# Tuning a minibinder against a Planctomycetota iron transporter

The starting design is a 74-residue minibinder that lays its second and third helices and its tail against the target, an iron transporter from Planctomycetota (possibly a single domain of it).

Target sequence: MPPLFLSDLRRSSAANVVAVHEADGVSLRLLEMGLVPGTQVTRVGSGPLGDPLEFELLGFSLSLRKAEARRVEVQVMQEVCEKDASQR

Starting design: GRREEEILAEFKREGERAAEDPNIPPAAFAAALVKERRRLFALGLSPEIEEEFREFVREGIEERLRAHGEPAFQ

Backbone model:
């Protein structure tokens, strides 16, 4: 199974952070904003051109460029029941 | 100045209080500090003090991740 990242999260979907990839200054800032293993993040929208992506976590909104969001590996917060991935 | 130093000291005490639970999940620790930092941010902190806030949060989160056996980065 390929890993899922925040950049892949569908609108209105919630996920838990699994890890932040890359060990550089951008990723350190993501960690400092609360994007750590266990944090719940919800995808809430995007800018007019589909970037930046908008998320909600820890009671506040956070905008991330796709390049930033793709660093954050997540796991969707849903039951293991058979979900139809084609639903919107 | 002195007001900023008092704010930072209060923030550090909150972090220490949260860390009194050695089993606090890293996400819960992060939630406490990030929410408190955002509340205090409106007070117009100098860049030097803001850096101390960020460093304190980072170090605390990294320590909690270590205690739970989770790497900070992949």
């Amino acid at each position: 199974m390929p890993p899922l990242f925040l950049s892949d999260l569908r609108r209105s979907s919630a996920a838990n952070v699994v890890a932040v990839h890359e060990a550089d200054g951008v990723s350190l800032r993501l960690l400092e904003m609360g994007l750590v293993p266990g944090t719940q993040v919800t995808r809430v929208g995007s800018g007019p051109l589909g970037d930046p992506l908008e998320f909600e976590l820890l009671g506040f909104s956070l905008s991330l460029r796709k390049a930033e969001a793709r660093r954050v590996e997540v796991q969707v917060m849903q039951e293991v029941c058979e979900k139809d991935a084609s639903q919107r | 100045g002195r007001r900023e130093e008092e704010i930072l000291a209060e923030f550090k005490r909150e972090g220490e209080r949260a860390a009194e639970d050695p089993n606090i999940p890293p996400a819960a620790f992060a939630a406490a500090l990030v929410k408190e930092r955002r509340r205090l941010f409106a007070l117009g902190l100098s860049p030097e003090i803001e850096e101390e806030f960020r460093e304190f949060v980072r170090e605390g989160i990294e320590e909690r991740l270590r205690a739970h056996g989770e790497p900070a980065f992949q």

On binder helix 2, Ala27 and Ala30 meet target Gly38 and Val36, while binder Val34 rests among target Met33, Leu58 and Phe60. Helix 3 crosses target Leu28, Glu32, Val36 and Pro37, and the tail runs beside the target strand containing Val20.

All structures and binding effects here are model predictions, so experiments might show something different. Each round makes one substitution in the incumbent, the best design so far.

## Round 1

Q: Binder Glu62, on helix 3, only grazes target Leu28. In your opinion, does Glu62Leu push the predicted affinity up or down?

A: Up, by a lot, and this variant becomes the incumbent. Leu62 lightly brushes target Leu28 and Leu31. Elsewhere, binder Arg58 settles against target Glu32, and binder Ile61 leaves target Val36. A medium-sized nonpolar side chain probably suits the two target leucines better than a carboxylate, which prefers water.

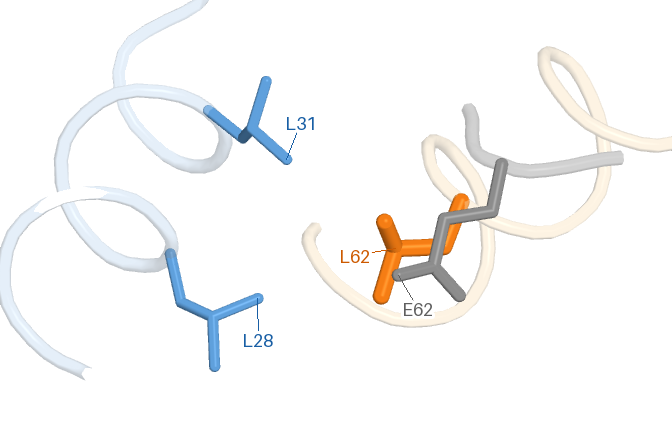
Glu62Leu, with the old side chain in gray, the new one in orange, and target Leu28 and Leu31 in blue. Dashes in these pictures mark polar contacts in a single prediction; only those that persist from model to model count as bonds in the text.

## Round 2

Q: Ala72, in the binder's tail, has faint contact with target Val20 and Leu31. With Ala72Leu, would the modelled complex be more or less stable?

A: Less stable, so Ala72 stays. Leu72 lies against target Val20, Leu31 and Pro37 and forms a backbone hydrogen bond with Val20. These added contacts look helpful and do not explain the loss.

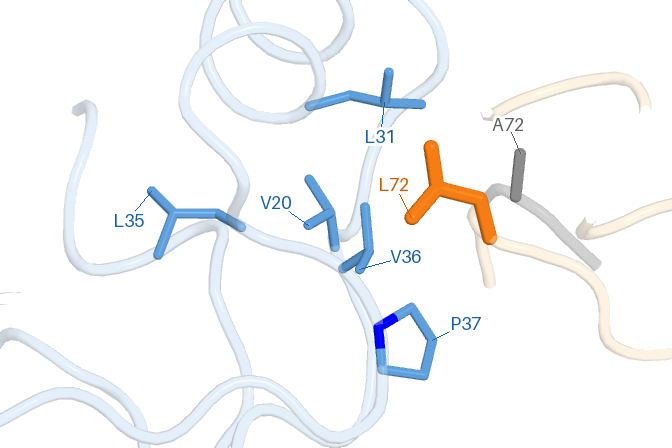
Ala72Leu beside target Val20, Leu31 and Pro37.

## Round 3

Q: Binder Leu62 brushes target Leu28 and Leu31. Which bin does the prediction for Leu62Tyr belong in: stronger binder, weaker binder or no change?

A: Weaker binder, by a wide margin, and Leu62 is kept. The variant cannot be placed reliably on the target. Tyrosine's rigid ring and hydroxyl may be too bulky or too polar for this spot.

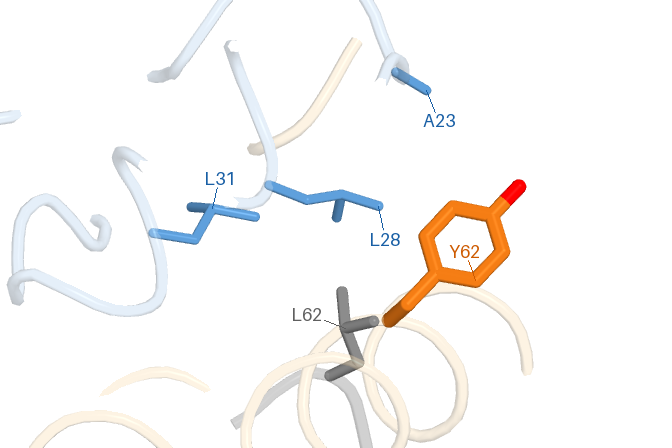
Leu62Tyr with target Ala23, Leu28 and Leu31.

## Round 4

Q: In the binder's tail, Phe73 nestles among target Val20, Glu22, Ala23, Ser27, Leu28 and Leu31. Is the Phe73Ala variant predicted to be a poorer binder than the incumbent?

A: Yes, far poorer, and it is dropped. No dependable arrangement of the complex emerges. The ring likely anchors the tail by filling a space that alanine's methyl group leaves empty.

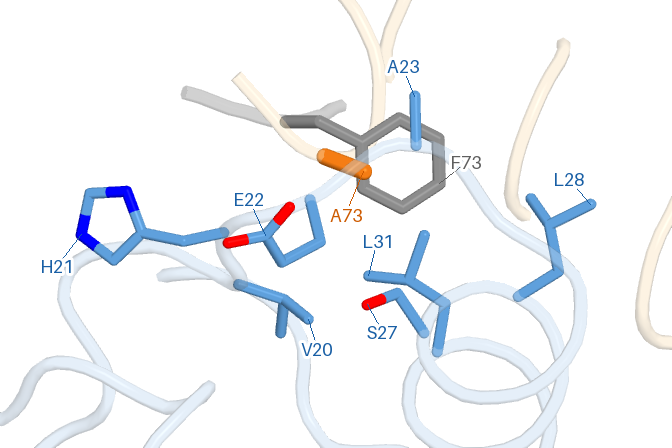
Phe73Ala among target Val20, Glu22, Ala23, Ser27, Leu28 and Leu31.

## Round 5

Q: Binder Phe73 therefore still occupies its pocket by target Val20, Leu28 and Leu31. Would you say Phe73Ile moves the computed affinity up or down?

A: Down, so the incumbent stands. Ile73 keeps most of the ring's neighbors and adds target His21, but loses target Val20. Being nonpolar seems insufficient here, and the reach and flat shape of phenylalanine probably matter too.

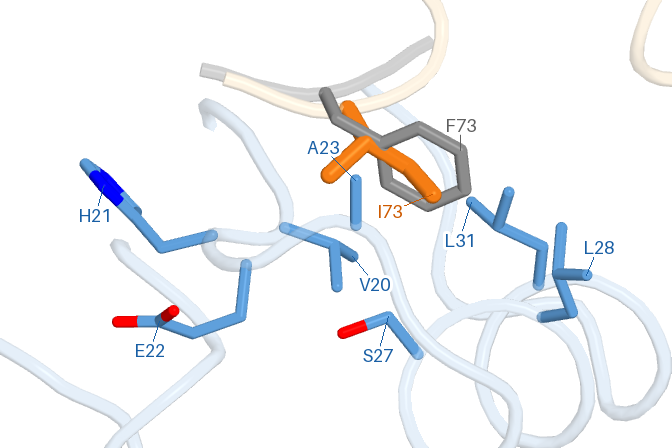
Phe73Ile among target Val20, His21, Glu22, Ala23, Ser27, Leu28 and Leu31.

## Round 6

Q: Binder Arg37, on helix 2, just reaches target Glu32. If Arg37Met goes in, is the complex predicted to be more or less stable?

A: More stable, and Met37 joins Leu62 in the incumbent. Met37 also only skims target Glu32, while binder Arg54 comes to rest against that glutamate. Methionine may help its neighbors settle by removing one charge from an arginine-rich face, though its own contact explains little.

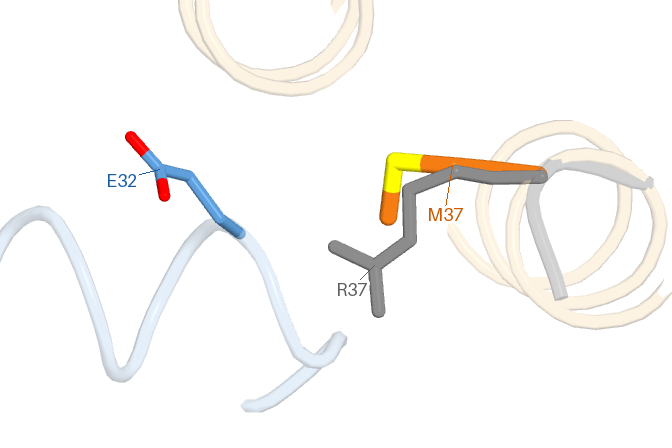
Arg37Met near target Glu32.

## Round 7

Q: With Met37 in place, binder Ala72 still sits at the fringe of target Val20 and Leu31. How would you sort Ala72Leu now: stronger binder, weaker binder or no change?

A: A much weaker predicted binder, so Ala72 remains. This time Leu72 leans only on target Leu31, without the backbone hydrogen bond. A larger side chain may disturb how the tail lies.

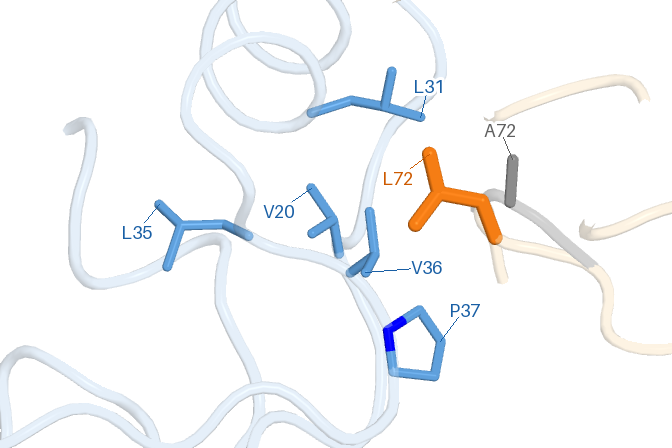
Ala72Leu with target Val20, Leu31, Leu35, Val36 and Pro37.

## Round 8

Q: Binder Leu62 now rests against target Leu31. Is the Leu62Lys variant expected to bind more poorly than the incumbent?

A: Yes, much more poorly, and Leu62 stays. The binder's position on the target becomes uncertain. Lysine, like the original glutamate, brings a charge next to the target's leucines, which suggests that neither sign is welcome.

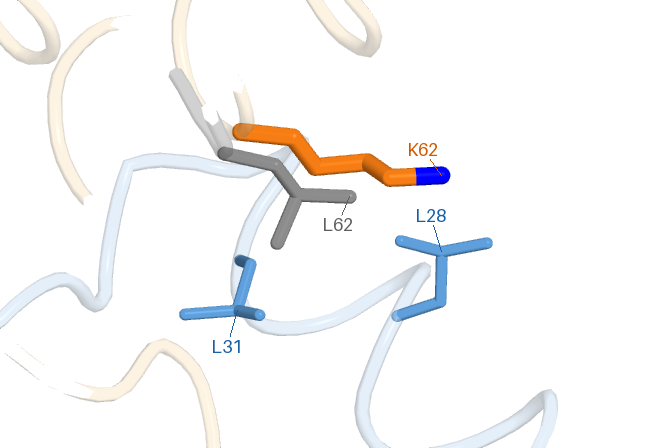
Leu62Lys beside target Leu28 and Leu31.

## Round 9

Q: Binder Lys35, on helix 2, lies along target Leu58. What is your view: does Lys35Arg send the predicted affinity up or down?

A: Neither direction, it seems, and Lys35 is retained. Arg35 lies along the same leucine. Both side chains offer a carbon stem with a positive tip, so they plausibly do the same job.

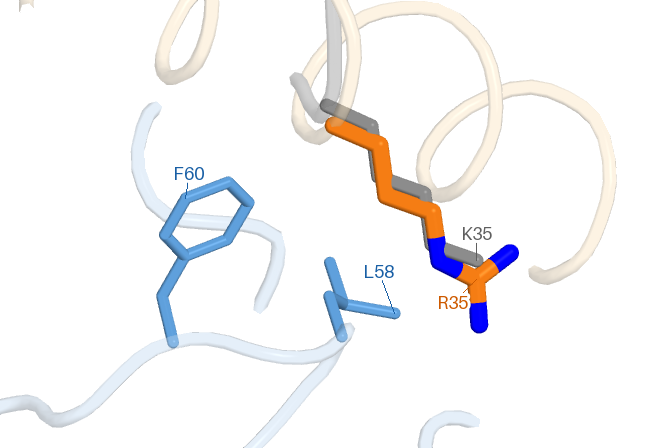
Lys35Arg with target Leu58 and Phe60.

## Round 10

Q: On helix 2, binder Ala27 sits against target Gly38. Would Ala27Gln make the modelled complex more or less stable?

A: Far less stable, so it is set aside. Gln27 spreads across target Pro37, Gly38 and Thr39. Alanine facing glycine lets two backbones approach closely, and a longer, polar side chain probably spoils that fit despite touching more residues.

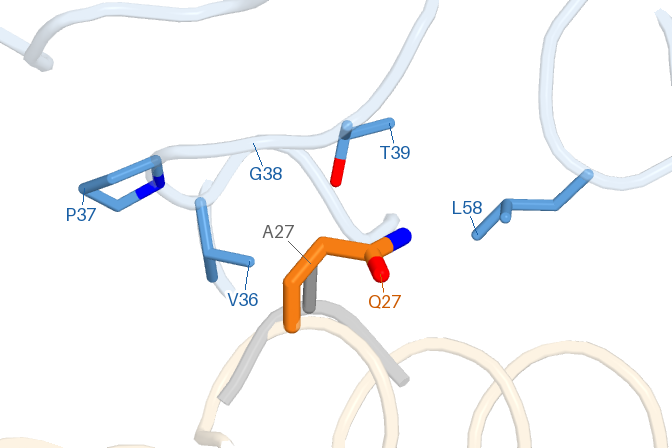
Ala27Gln facing target Pro37, Gly38 and Thr39.

## Round 11

Q: Binder Arg58, on helix 3, contacts target Leu28 and Glu32 and forms a salt bridge with the latter. Where does Arg58Lys fall: stronger binder, weaker binder or no change?

A: Weaker binder, by prediction, and Arg58 stays. Lys58 keeps both neighbors but not the salt bridge, and binder Ile61 loses contact with target Leu31. This round alone cannot show that either loss causes the decline.

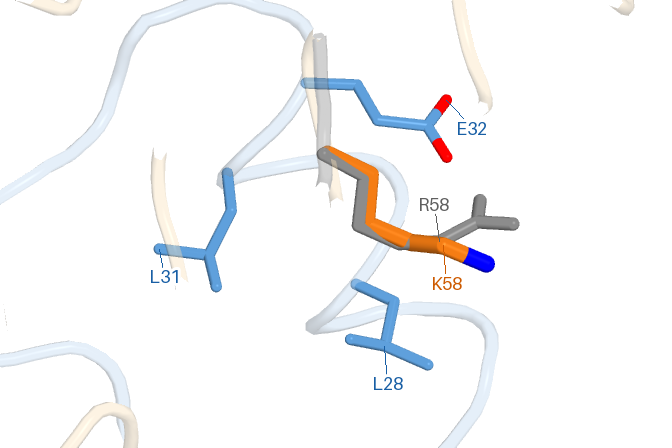
Arg58Lys with target Leu28, Leu31 and Glu32.

## Round 12

Q: Back on helix 2, binder Lys35 rests on target Leu58. Does Lys35Ser give a poorer predicted binder than the incumbent?

A: No, a roughly equivalent one, and the incumbent is unchanged. Ser35 hydrogen-bonds to the backbone of target Leu58 instead of resting on it. One interaction may offset the other, or this position may simply contribute little.

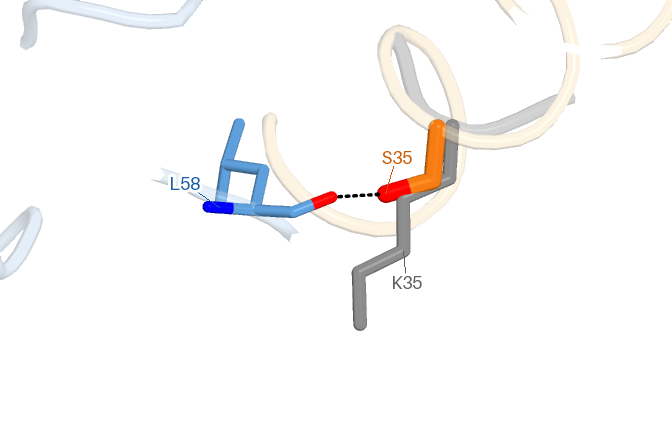
Lys35Ser next to target Leu58.

## Round 13

Q: Binder Arg54, on helix 3, touches target Glu32 and lies near the like charge of target Arg29. Do you think Arg54Trp nudges the computed affinity up or down?

A: Down, steeply, so Arg54 is kept. The prediction yields no trustworthy placement. Any relief from charge repulsion is presumably outweighed by putting a bulky, mostly nonpolar ring beside charged target residues.

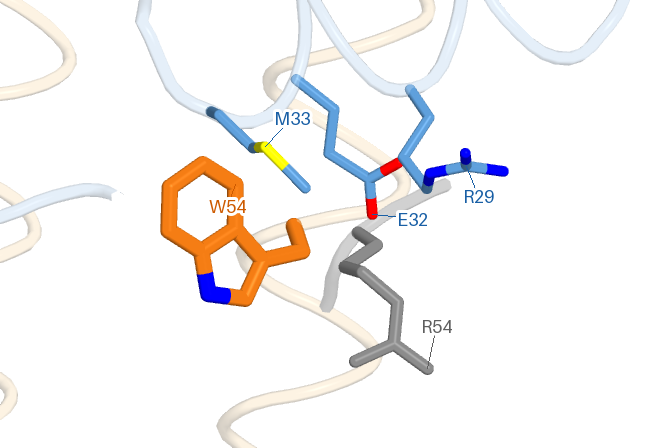
Arg54Trp near target Arg29, Glu32 and Met33.

## Round 14

Q: Binder Arg58 still spans target Leu28 and Glu32, with its salt bridge intact. With Arg58Val, would the predicted complex be more or less stable?

A: About equally stable, and the incumbent holds. Val58 touches both residues without a salt bridge, while binder Ile61 shifts from target Leu31 to Val36. The bridge thus appears dispensable. Valine's nonpolar surface or the new Ile61 contact may compensate in a way lysine does not.

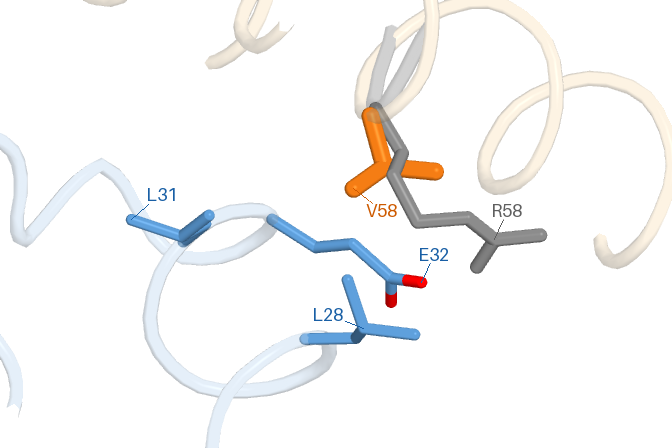
Arg58Val with target Leu28, Leu31 and Glu32.

## Round 15

Q: Binder Leu65, on helix 3, presses against target Pro37. Which bin would you pick for Leu65Val: stronger binder, weaker binder or no change?

A: A far weaker binder in the prediction, so Leu65 remains. How the variant sits is left unresolved. Valine may be too short to reach the proline, and its branching near the backbone suits helices less well.

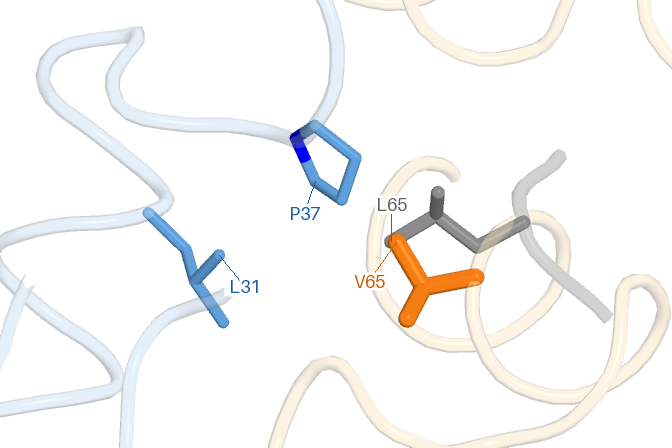
Leu65Val beside target Leu31 and Pro37.

## Round 16

Q: Binder Ala72 makes only glancing contact with target Val20 and Leu31. Is the Ala72Ile variant modelled as a poorer binder than the incumbent?

A: Yes, poorer, and it is not adopted. Ile72 has the same slight contacts, while binder Ile61 parts from target Leu31. Together with the leucine results, this suggests that extra bulk here unsettles the surrounding fit.

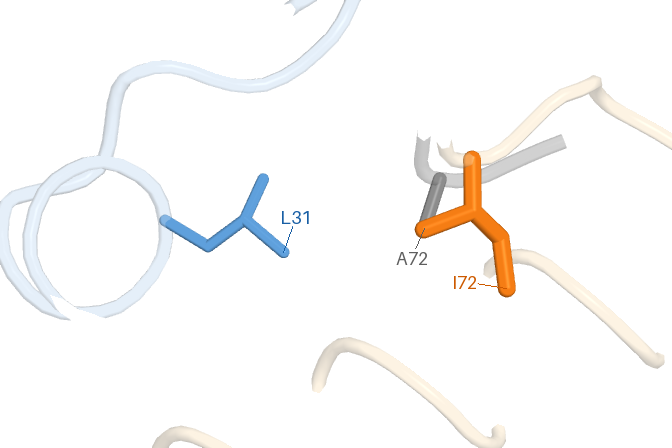
Ala72Ile near target Leu31.

## Round 17

Q: Binder Ala30, on helix 2, is tucked against target Val36. In your judgment, does Ala30Trp take the predicted affinity up or down?

A: Down, sharply, and Ala30 stays. No reliable binding geometry is found. Tryptophan probably cannot fit where a methyl group sits and holds the helix away from the target.

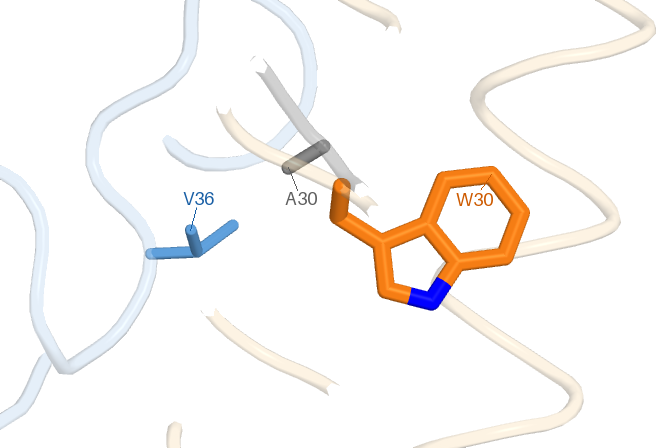
Ala30Trp facing target Val36.

## The resulting design

The best design overall carries Glu62Leu and Arg37Met. It is predicted to bind far better than the start, and its interface is modelled with confidence.

Final sequence: GRREEEILAEFKREGERAAEDPNIPPAAFAAALVKEMRRLFALGLSPEIEEEFREFVREGILERLRAHGEPAFQ

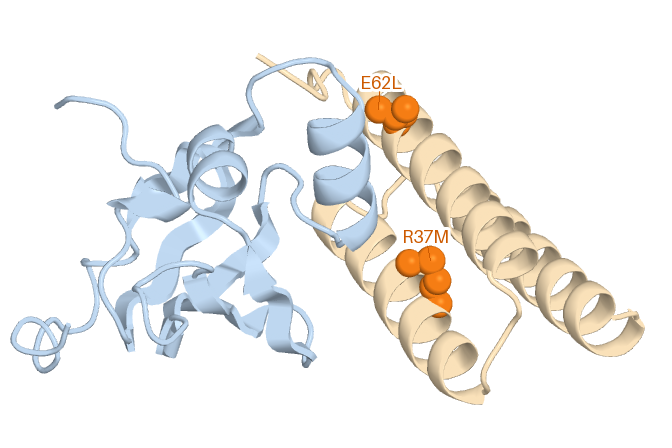
The whole final complex, with the target in pale blue, the binder in pale orange, and the side chains from Arg37Met and Glu62Leu as orange spheres.

## What this target wants from a binder

The predictions favor nonpolar side chains of well-matched size. Binder Phe73 fills the pocket by target Val20, Leu28 and Leu31, binder Leu62 meets target Leu31, and binder Leu65 covers target Pro37. They also favor small residues at binder positions 27 and 30, opposite target Gly38 and Val36, and at position 72 in the tail.

Near target Glu32, the predictions prefer methionine to arginine at binder position 37, and arginine to tryptophan at 54. Position 58 does about equally well with arginine or valine and worse with lysine, while 35 accepts lysine, arginine or serine. The final model also includes untested contacts, among them binder Val34 on the target's Met33, Leu58 and Phe60 patch, a salt bridge from binder Glu51 to target Arg29, and a backbone hydrogen bond from binder Gln74 to target Val20.

In the binder, the predictions argue against a charge or a tyrosine ring at 62, smaller side chains at 65 and 73, and added bulk at 27, 30 and 72, even when that bulk touches more of the target.